Target, a tetratricopeptide repeat-containing protein from Thermoflexus hugenholtzii (possibly one domain of it): MHQREGQNAYRELAQQNPEVFLPHLARSLNDLGMWLSELGRREEALQATREAVEIYRRLAPQRPQTFLPDLAMSLGAYGSVLLDLGRAREAREAFAEGLRILLPFLRAEPAAFREPASVMLQGYQRACEALGETPDAPLIGEISRNLVTPAIEPDVLPGSAP
Starting binder, a nanobody: EVQLVESGGGLVQPGGSLRLSCAASGFTFSKYNMSWVRQAPGKGLEWVSYIHKYGFFTNYADSVKGRFTISRDNSKNTLYLQMNSLRAEDTASYYCARVRGILRDPDVWGQGTLVTVSS

Modelled complex:
């Protein structure tokens, strides 16, 4: 309820001052999309997540380190809604693009991005299965290589387990 | 039976870093969005950060944006808060909270872990 009110306010402000307010609009749309998806309002969730992706595509070239992770995450959310709607080809494309964008950030900060990368990889594989298509093996390999917890966490050695 | 147990708090100097953990049990962690909430001594609760159940969305209070990072590992049923560039005003008890549905209303809380930022 408050998400829709915030989204409408930011939409008006973003028309007048896009540099300042487009990031706020995109975050509000992601929040709205999450809310609508949990309520089972899938078509509305699709509209919200799609628009968030479009805004982040516009922002990312200007400030890539700031907005590329946001773009990748929004593609994951969009892909998830597409899968729920049975639109597997579009879901496959969204997940694949999101994973490719996320990979350098996953490598640099695995703890921050491992979970969304894992979910997007599973979604990508499910979309490929629904289509009867072979997944991109290099992409799966690169992502999977970064999903394991490093064994060299020094403050857990030795005697870390009771 | 539903439990959230925070850890990682302590005494740290301004500019320092801490990583908080929250171990979840008794429910399917991957089905819930999660938040960190804090309470400074003598103050009310202040929302700190939020993360989507799959990590697709994160959000932060303006006071911590750029300094704190929320993350989760659903295979370990664990929520994290990496806190960098700590300031005296970050002194608080930090609580892990399970968010009920999508309305962001917490329904399960941990016992808290104390973070003290002091010279």
């Amino acid at each position: 309820m408050h998400q829709r009110e915030g989204q409408n306010a930011y939409r008006e402000l973003a028309q007048q001052n896009p540099e300042v307010f487009l990031p706020h609009l995109a975050r509000s749309l992601n929040d709205l999309g999450m809310w609508l998806s949990e309520l089972g309002r899938r078509e509305e969730a699709l509209q919200a997540t799609r628009e968030a992706v479009e805004i982040y595509r516009r922002l990312a070239p200007q400030r890539p380190q700031t907005f590329l992770p946001d773009l990748a995450m929004s593609l994951g959310a969009y892909g998830s809604v597409l899968l729920d709607l049975g639109r597997a080809r579009e879901a496959r494309e969204a997940f694949a693009e999101g994973l490719r964008i996320l990979l350098p950030f996953l490598r640099a900060e695995p703890a921050a991005f491992r979970e969304p990368a894992s979910v997007m990889l599973q979604g990508y594989q499910r979309a490929c299965e629904a289509l009867g298509e072979t997944p991109d093996a290099p992409l799966i390999g690169e992502i999977s290589r970064n999903l394991v917890t490093p064994a060299i966490e020094p403050d857990v050695l030795p005697g870390s387990a009771p | 039976e539903v439990q959230l147990v925070e850890s990682g708090g302590g005494l740290v100097q301004p500019g320092g870093s801490l990583r908080l953990s929250c171990a979840a049990s008794g429910f399917t962690f991957s089905k819930y969005n999660m938040s960190w909430v804090r309470q400074a001594p003598g103050k009310g609760l202040e929302w700190v950060s939020y993360i989507h159940k799959y990590g697709f969305f994160t959000n932060y209070a303006d006071s911590v944006k750029g300094r704190f990072t929320i993350s989760r590992d659903n295979s370990k049923n664990t929520l994290y808060l990496q806190m960098n560039s700590l300031r005296a005003e970050d002194t608080a008890s930090y609580y892990c909270a399970r968010v009920r549905g999508i309305l962001r209303d917490p329904d399960v809380w941990g016992q808290g872990t104390l973070v003290t930022v002091s010279s």

Residues are numbered sequentially along each chain as shown, not by an antibody scheme. Tetratricopeptide repeats are helical motifs that often serve as protein-binding surfaces. The site here is mostly helical. It has a nonpolar area around the target's M34, G76, A77, P116, V119 and M120, with W35 and L39 to one side, and charged residues around it: D31, E38, E115 and R27.

In the starting pose, CDR2 does most of the work. The binder's F56 lies against G76, A77, P116, V119 and M120, and its F57 covers N30, M34 and A77. N33, Y50 and H52 all touch M34, Y54 meets V119, and K53 forms a salt bridge with E38. From CDR3, I102 rests on W35 and L39 while R104 pairs with D31. In the framework, N74 hydrogen-bonds to E115 and R72 lies against it, but D73 sits near that same acid, and K65 sits near R27, each facing a like charge.

Structures and outcomes alike are computed by a predictive model, and no experiment has confirmed any of them. Each candidate is compared with the best design so far.

Candidate 1 carries N59I in CDR2 and R104N in CDR3. The old N59 only grazes the target's R27 and D31, while R104 holds the salt bridge to D31. With N59I and R104N, the binder is expected to bind less tightly. The model gives no dependable placement, so there are no new contacts to read. R104N removes the positive charge that faces D31, which probably contributes, though the pair cannot be separated. The starting design stays in place.

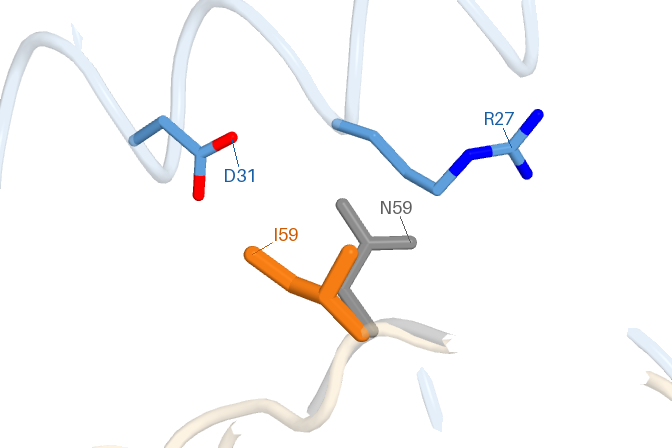
Close-up of N59I laid onto the earlier design's pose, with the old side chain in gray, the new one in orange and the target's R27 and D31 in blue. Each close-up shows one of several predicted models, with close polar atoms joined by dashes; the discussion ignores those that don't recur across predictions.

Candidate 2 carries F57L in CDR2 and I102R in CDR3. The old F57 covers the target's N30, M34 and A77; I102 sits on W35 and L39. Binding to the target after F57L and I102R: predicted to be improved, tentatively. The pose shifts. L57 now touches N30 and D31, R102 stays on W35 and its backbone hydrogen-bonds to Q3, and the backbone of F56 gains a hydrogen bond to N30. The added polar contacts may help, but neither change can claim the gain alone. Both are carried forward.

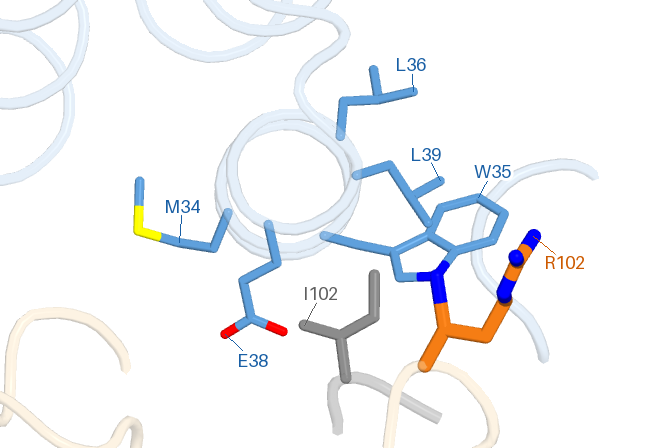
Close-up of I102R, with the target's M34, W35, L36, E38 and L39.

Candidate 3 carries two neighboring CDR2 changes, H52Y and K53R. The old H52 rests on the target's M34, and K53 forms the salt bridge with E38. Introduced into the binder, H52Y and K53R give a predicted affinity that is severely compromised. No trustworthy pose comes back. Arginine keeps the positive charge opposite E38, so lost charge does not explain the result, and the contacts offer no other answer. The best design so far is unchanged.

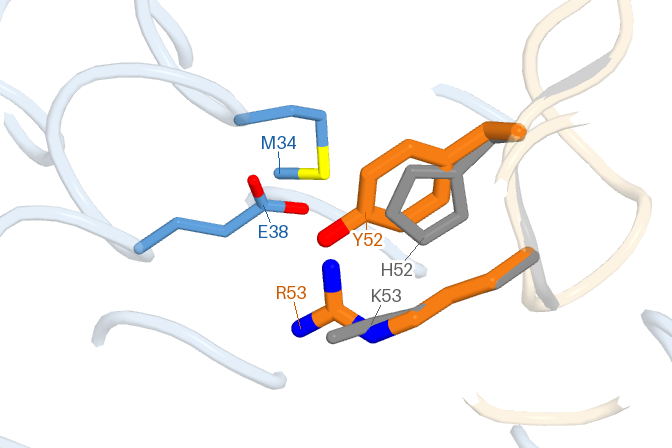
Close-up of H52Y and K53R laid onto the earlier design's pose, with the target's M34 and E38.

Candidate 4 carries G55N in CDR2 and R102S in CDR3. The old G55 has only slight contact with the target's M73 and P116; R102 lies on W35, with its backbone hydrogen-bonded to Q3. With G55N and R102S, the binder is expected to bind much less tightly. The interface cannot be modelled with confidence. Serine is far shorter than arginine and probably covers less of W35, though G55N may matter as well. Neither change is kept.

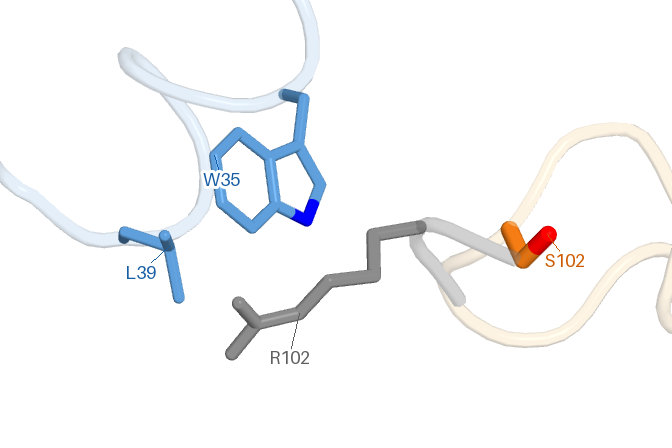
Close-up of R102S, with the target's W35 and L39.

Candidate 5 carries N33T in CDR1 and F56W in CDR2. The old N33 is only marginally in contact with the target's E38, whereas F56 covers G76, A77, P116, V119 and M120. Binding to the target after N33T and F56W: predicted to be strongly reduced, tentatively. The new residues have no reliable position. Tryptophan is aromatic like phenylalanine but larger, so it may be too bulky for this spot. The best design so far stands.

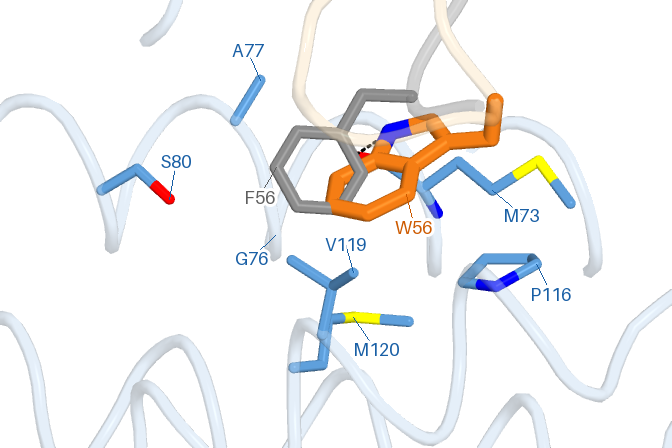
Close-up of F56W, with the target's M73, G76, A77, S80, P116, V119 and M120.

Candidate 6 carries F56K and N59A, both in CDR2. The old F56 covers the same nonpolar area, and N59 now lies on the target's R27 and hydrogen-bonds to it. Introduced into the binder, F56K and N59A give a predicted affinity that is severely compromised. The model does not settle on a pose. Lysine puts a charge where the target is largely nonpolar, a likely part of the trouble, and alanine cannot replace asparagine's side-chain polarity. Both changes are dropped.

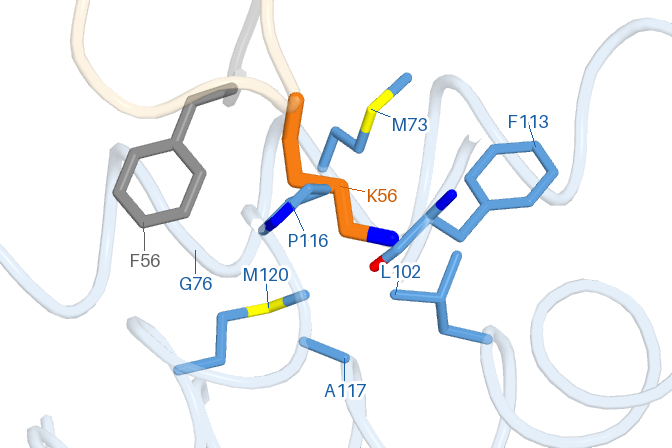
Close-up of F56K laid onto the earlier design's pose, with the target's M73, G76, L102, F113, P116, A117 and M120.

Candidate 7 carries N33T in CDR1 and L103I in CDR3. The old N33 has its slight contact with the target's E38, and L103 lies against H2. With N33T and L103I, the binder is expected to bind much less tightly. Again the complex has no dependable placement. Both substitutions are modest in size and chemistry, and the contacts do not explain so large a drop. The best design so far holds.

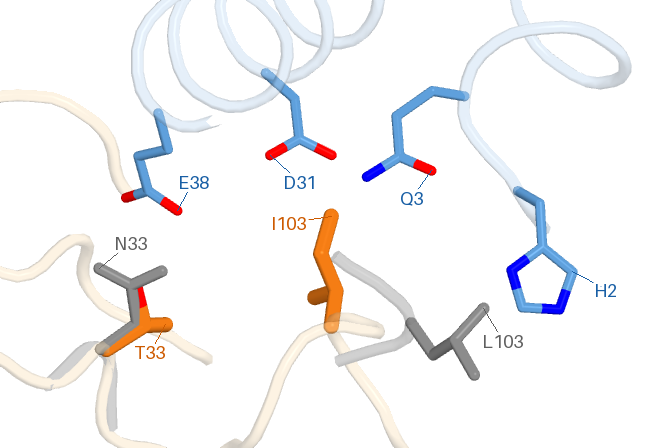
Close-up of L103I and N33T laid onto the earlier design's pose, with the target's H2, Q3, D31 and E38.

Candidate 8 carries G55L and F56R, side by side in CDR2. The old G55 just reaches the target's M73 and P116, and F56 fills the nonpolar area beside them. Binding to the target after G55L and F56R: predicted to be strongly reduced, tentatively. No credible interface emerges. Arginine, like lysine, brings a charge to a nonpolar surface, which probably costs binding; the share owed to G55L is unknown. The earlier residues remain.

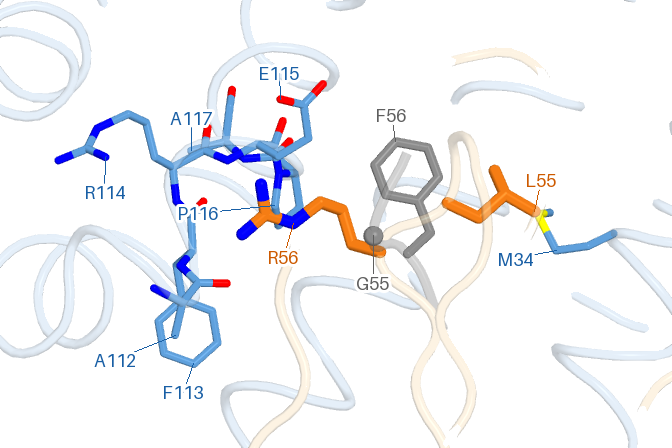
Close-up of F56R and G55L laid onto the earlier design's pose, with the target's M34, A112, F113, R114, E115, P116 and A117.

Candidate 9 carries T58G and N59V at the end of CDR2. The old T58 lightly touches the target's R27 and M73, and N59 lies on R27 with a hydrogen bond to it. Introduced into the binder, T58G and N59V give a predicted affinity that is severely compromised. The model offers no firm pose. Valine's side chain cannot hydrogen-bond, so losing the polar link to R27 is a plausible cause, with T58G an open question. Nothing is carried forward.

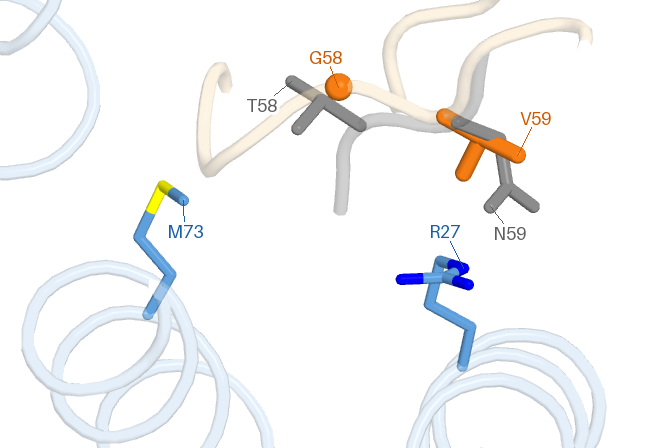
Close-up of N59V and T58G laid onto the earlier design's pose, with the target's R27 and M73.

Candidate 10 carries Y50H in CDR2 and R102F in CDR3. The old Y50 makes only glancing contact with the target's D31; R102 lies on W35 and has its backbone bond to Q3. With Y50H and R102F, the binder is expected to bind much less tightly. The complex is not placed reliably. Phenylalanine could in principle suit W35, so the contacts do not explain the loss. The best design so far is unchanged.

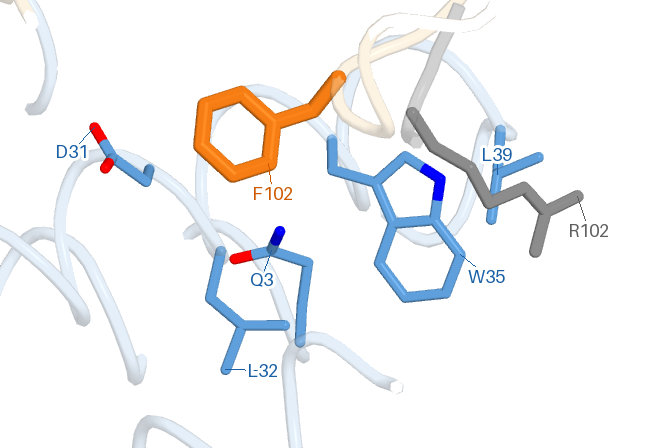
Close-up of R102F, with the target's Q3, D31, L32, W35 and L39.

Candidate 11 carries three CDR2 changes: G55A, F56Y and T58P. The old G55 and T58 make only slight contacts, G55 with the target's M73 and P116, T58 with R27 and M73. F56 covers the nonpolar area, and its backbone bonds to N30. Binding to the target after G55A, F56Y and T58P: predicted to be greatly improved, tentatively. The pose shifts. A55 now lies on E115 and P116, Y56 adds M73 to its contacts and hydrogen-bonds to the backbone of M120, and the backbone of P58 bonds to R27. N33 and H52 each gain a hydrogen bond to E38, and Y54 reaches S80, while L57 leaves D31 and N59 loses R27. The fuller set of contacts probably outweighs those losses, but no single change earns the credit. All three are carried forward.

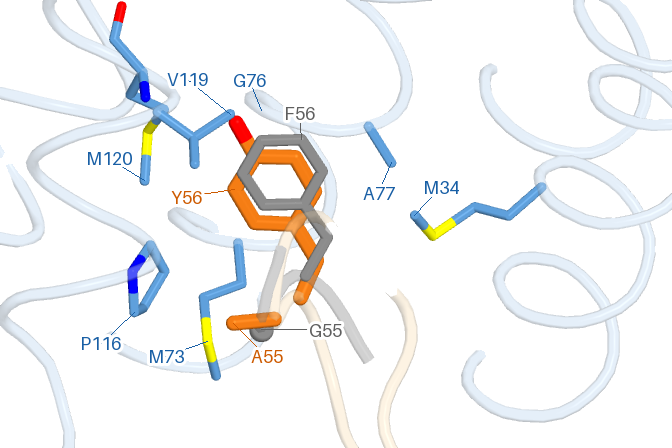
Close-up of F56Y and G55A, with the target's M34, M73, G76, A77, P116, V119 and M120.

Candidate 12 carries K53H and A55H in CDR2. The old K53 is now only loosely near the target's E38, and A55 lies on E115 and P116. Introduced into the binder, K53H and A55H give a predicted affinity that is severely compromised. The model finds no stable arrangement. Histidine is much bulkier than alanine and may not fit at position 55, but K53H also weakens the positive charge near E38. Both are discarded.

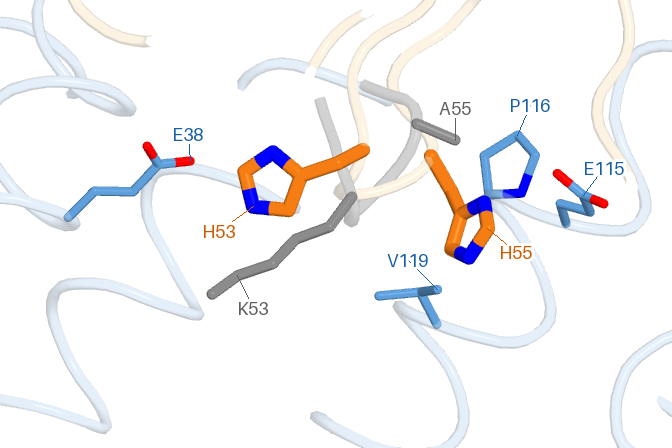
Close-up of A55H and K53H, with the target's E38, E115, P116 and V119.

Candidate 13 carries Y50F and H52S in CDR2. The old Y50 grazes the target's D31, while H52 covers M34 and hydrogen-bonds to E38. With Y50F and H52S, the binder is expected to bind much less tightly. Neither new residue keeps a lasting contact. R102 gains W35, but N33 loses its bond to E38 and Y54 lets go of S80 and V119. Serine is smaller than histidine and probably cannot cover M34 as well. The best design so far stays.

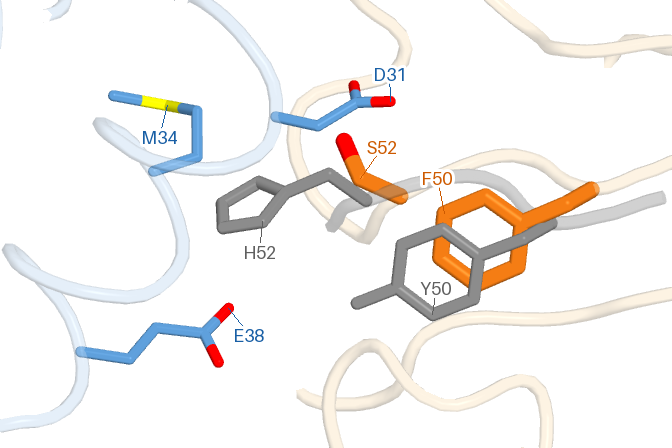
Close-up of H52S and Y50F, with the target's D31, M34 and E38.

Candidate 14 carries H52F and Y56M in CDR2. The old H52 touches the target's M34 and bonds to E38; Y56 covers M73, G76, A77, P116, V119 and M120 and bonds to the backbone of M120. Binding to the target after H52F and Y56M: predicted to be strongly reduced, tentatively. There is no reliable pose to inspect. Neither new side chain can make the hydrogen bond its predecessor made, a likely cost. Neither is kept.

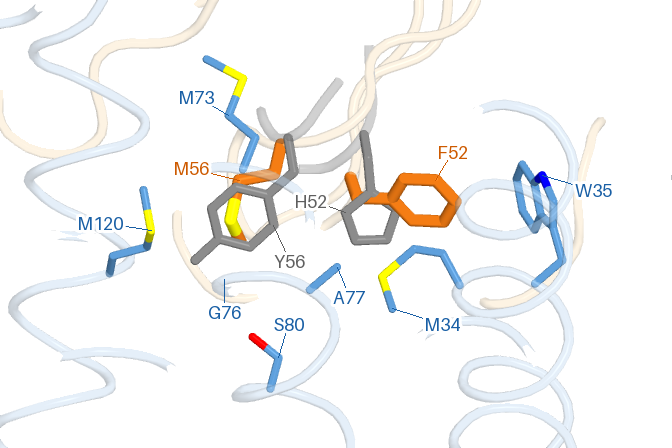
Close-up of Y56M and H52F, with the target's M34, W35, M73, G76, A77, S80 and M120.

Candidate 15 carries Y56F in CDR2 and G101N in CDR3. The old Y56 has the broad nonpolar contact and the bond to the backbone of M120, while G101 scarcely meets the target's W35 and E38. Introduced into the binder, Y56F and G101N give a predicted affinity that is improved. F56 keeps every nonpolar contact but gives up the hydrogen bond, N101 now lies against E38, and N33 loses its bond to E38. The new polar contact at E38 may compensate, though the two changes are not separated. Both are carried forward, which returns position 56 to its starting residue.

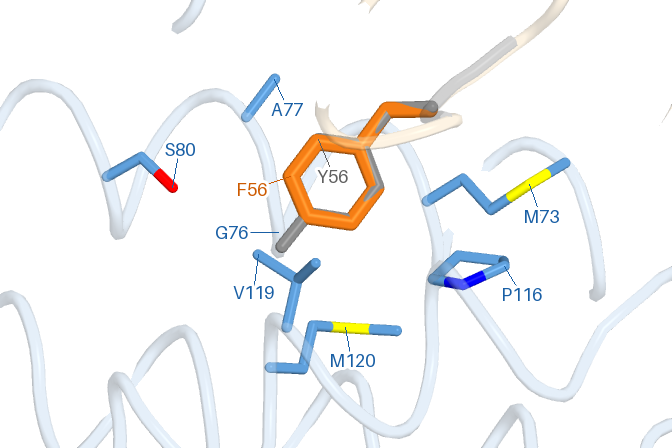
Close-up of Y56F, with the target's M73, G76, A77, S80, P116, V119 and M120.

Candidate 16 carries H52Y and L57P in CDR2 and R102Y in CDR3. The old H52 touches the target's M34 and bonds to E38. L57 lies among R27, N30, Y56, D70, M73 and S74. R102 rests on L39, its backbone bonds to W35, and its side chain bonds to the backbone of E38. With H52Y, L57P and R102Y, the binder is expected to bind much less tightly. No dependable pose results. Three well-connected residues change at once, so the loss cannot be assigned to one. The best design so far remains.

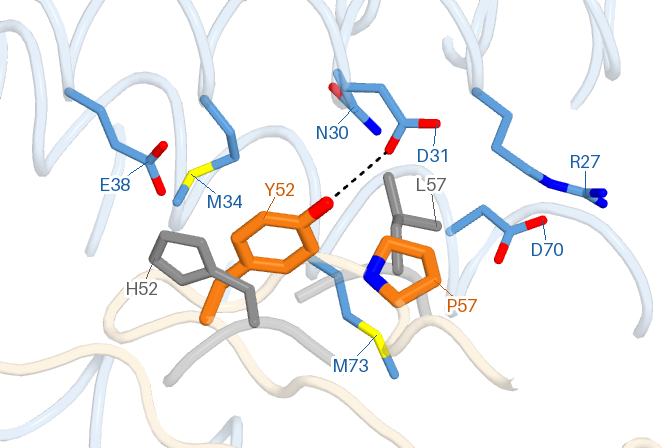
Close-up of L57P and H52Y, with the target's R27, N30, D31, M34, E38, D70 and M73.

Candidate 17 carries F56T in CDR2 and N101V in CDR3. The old F56 covers the target's M73, G76, A77, P116, V119 and M120, and N101 lies on E38. Binding to the target after F56T and N101V: predicted to be strongly reduced, tentatively. The model cannot place the complex with confidence. Threonine is small and not aromatic, so it probably leaves much of the nonpolar area uncovered; valine also gives up asparagine's polarity beside E38. Neither is carried forward.

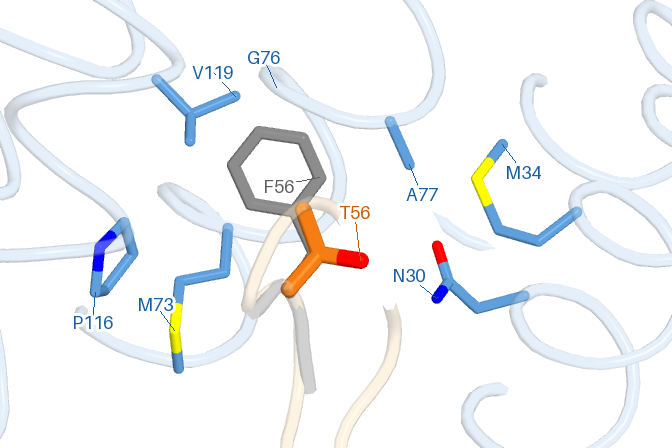
Close-up of F56T, with the target's N30, M34, M73, G76, A77, P116 and V119.

The best design overall is therefore the one from candidate 15. It differs from the start by G55A, F57L, T58P, G101N and I102R, and its predicted binding is far better than the start's: EVQLVESGGGLVQPGGSLRLSCAASGFTFSKYNMSWVRQAPGKGLEWVSYIHKYAFLPNYADSVKGRFTISRDNSKNTLYLQMNSLRAEDTASYYCARVRNRLRDPDVWGQGTLVTVSS

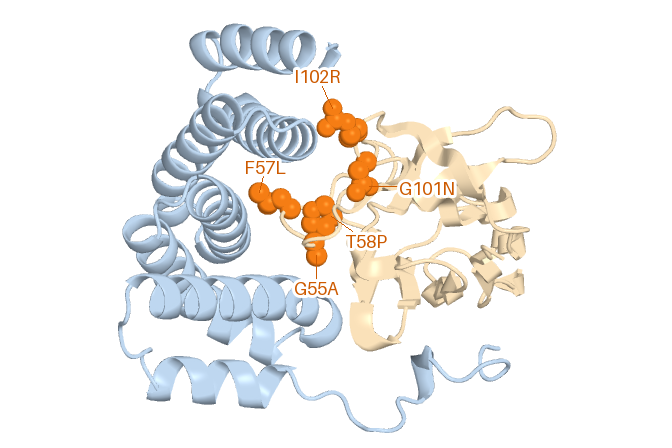
The whole final complex, with the target in pale blue, the binder in pale orange and the side chains that differ from the start as orange spheres.

What the predictions favor is a CDR2 that covers the nonpolar area, with polar and charged residues around it. Position 56 is the clearest case. It wants a phenylalanine or tyrosine against M73, G76, A77, P116, V119 and M120; tryptophan, lysine, arginine, methionine and threonine all come with large predicted losses, each alongside another change. Beside it, position 55 seems to want something small: alanine appears in a strong gain, while asparagine, leucine and histidine appear only in losses. Leucine at 57 and proline at 58 belong to improved designs, but neither is tested alone.

H52 looks hard to replace, since tyrosine, phenylalanine and serine all accompany large losses. It touches M34 and bonds to E38. K53 and R104 suit the acids E38 and D31, though K53R fails beside H52Y, so positive charge alone is no guarantee. N59, which ends up bonded to D31, is best left polar: isoleucine, alanine and valine all come with losses.

In CDR3, R102 is favored over serine, phenylalanine and tyrosine, and N101 over valine. Changes at N33, Y50 and L103 also accompany losses, for reasons the contacts leave unclear. Above all, avoid placing charge against the nonpolar area, bulk at position 55, or a small side chain at 56. Because every candidate combines changes, these remain computed tendencies, best checked one change at a time.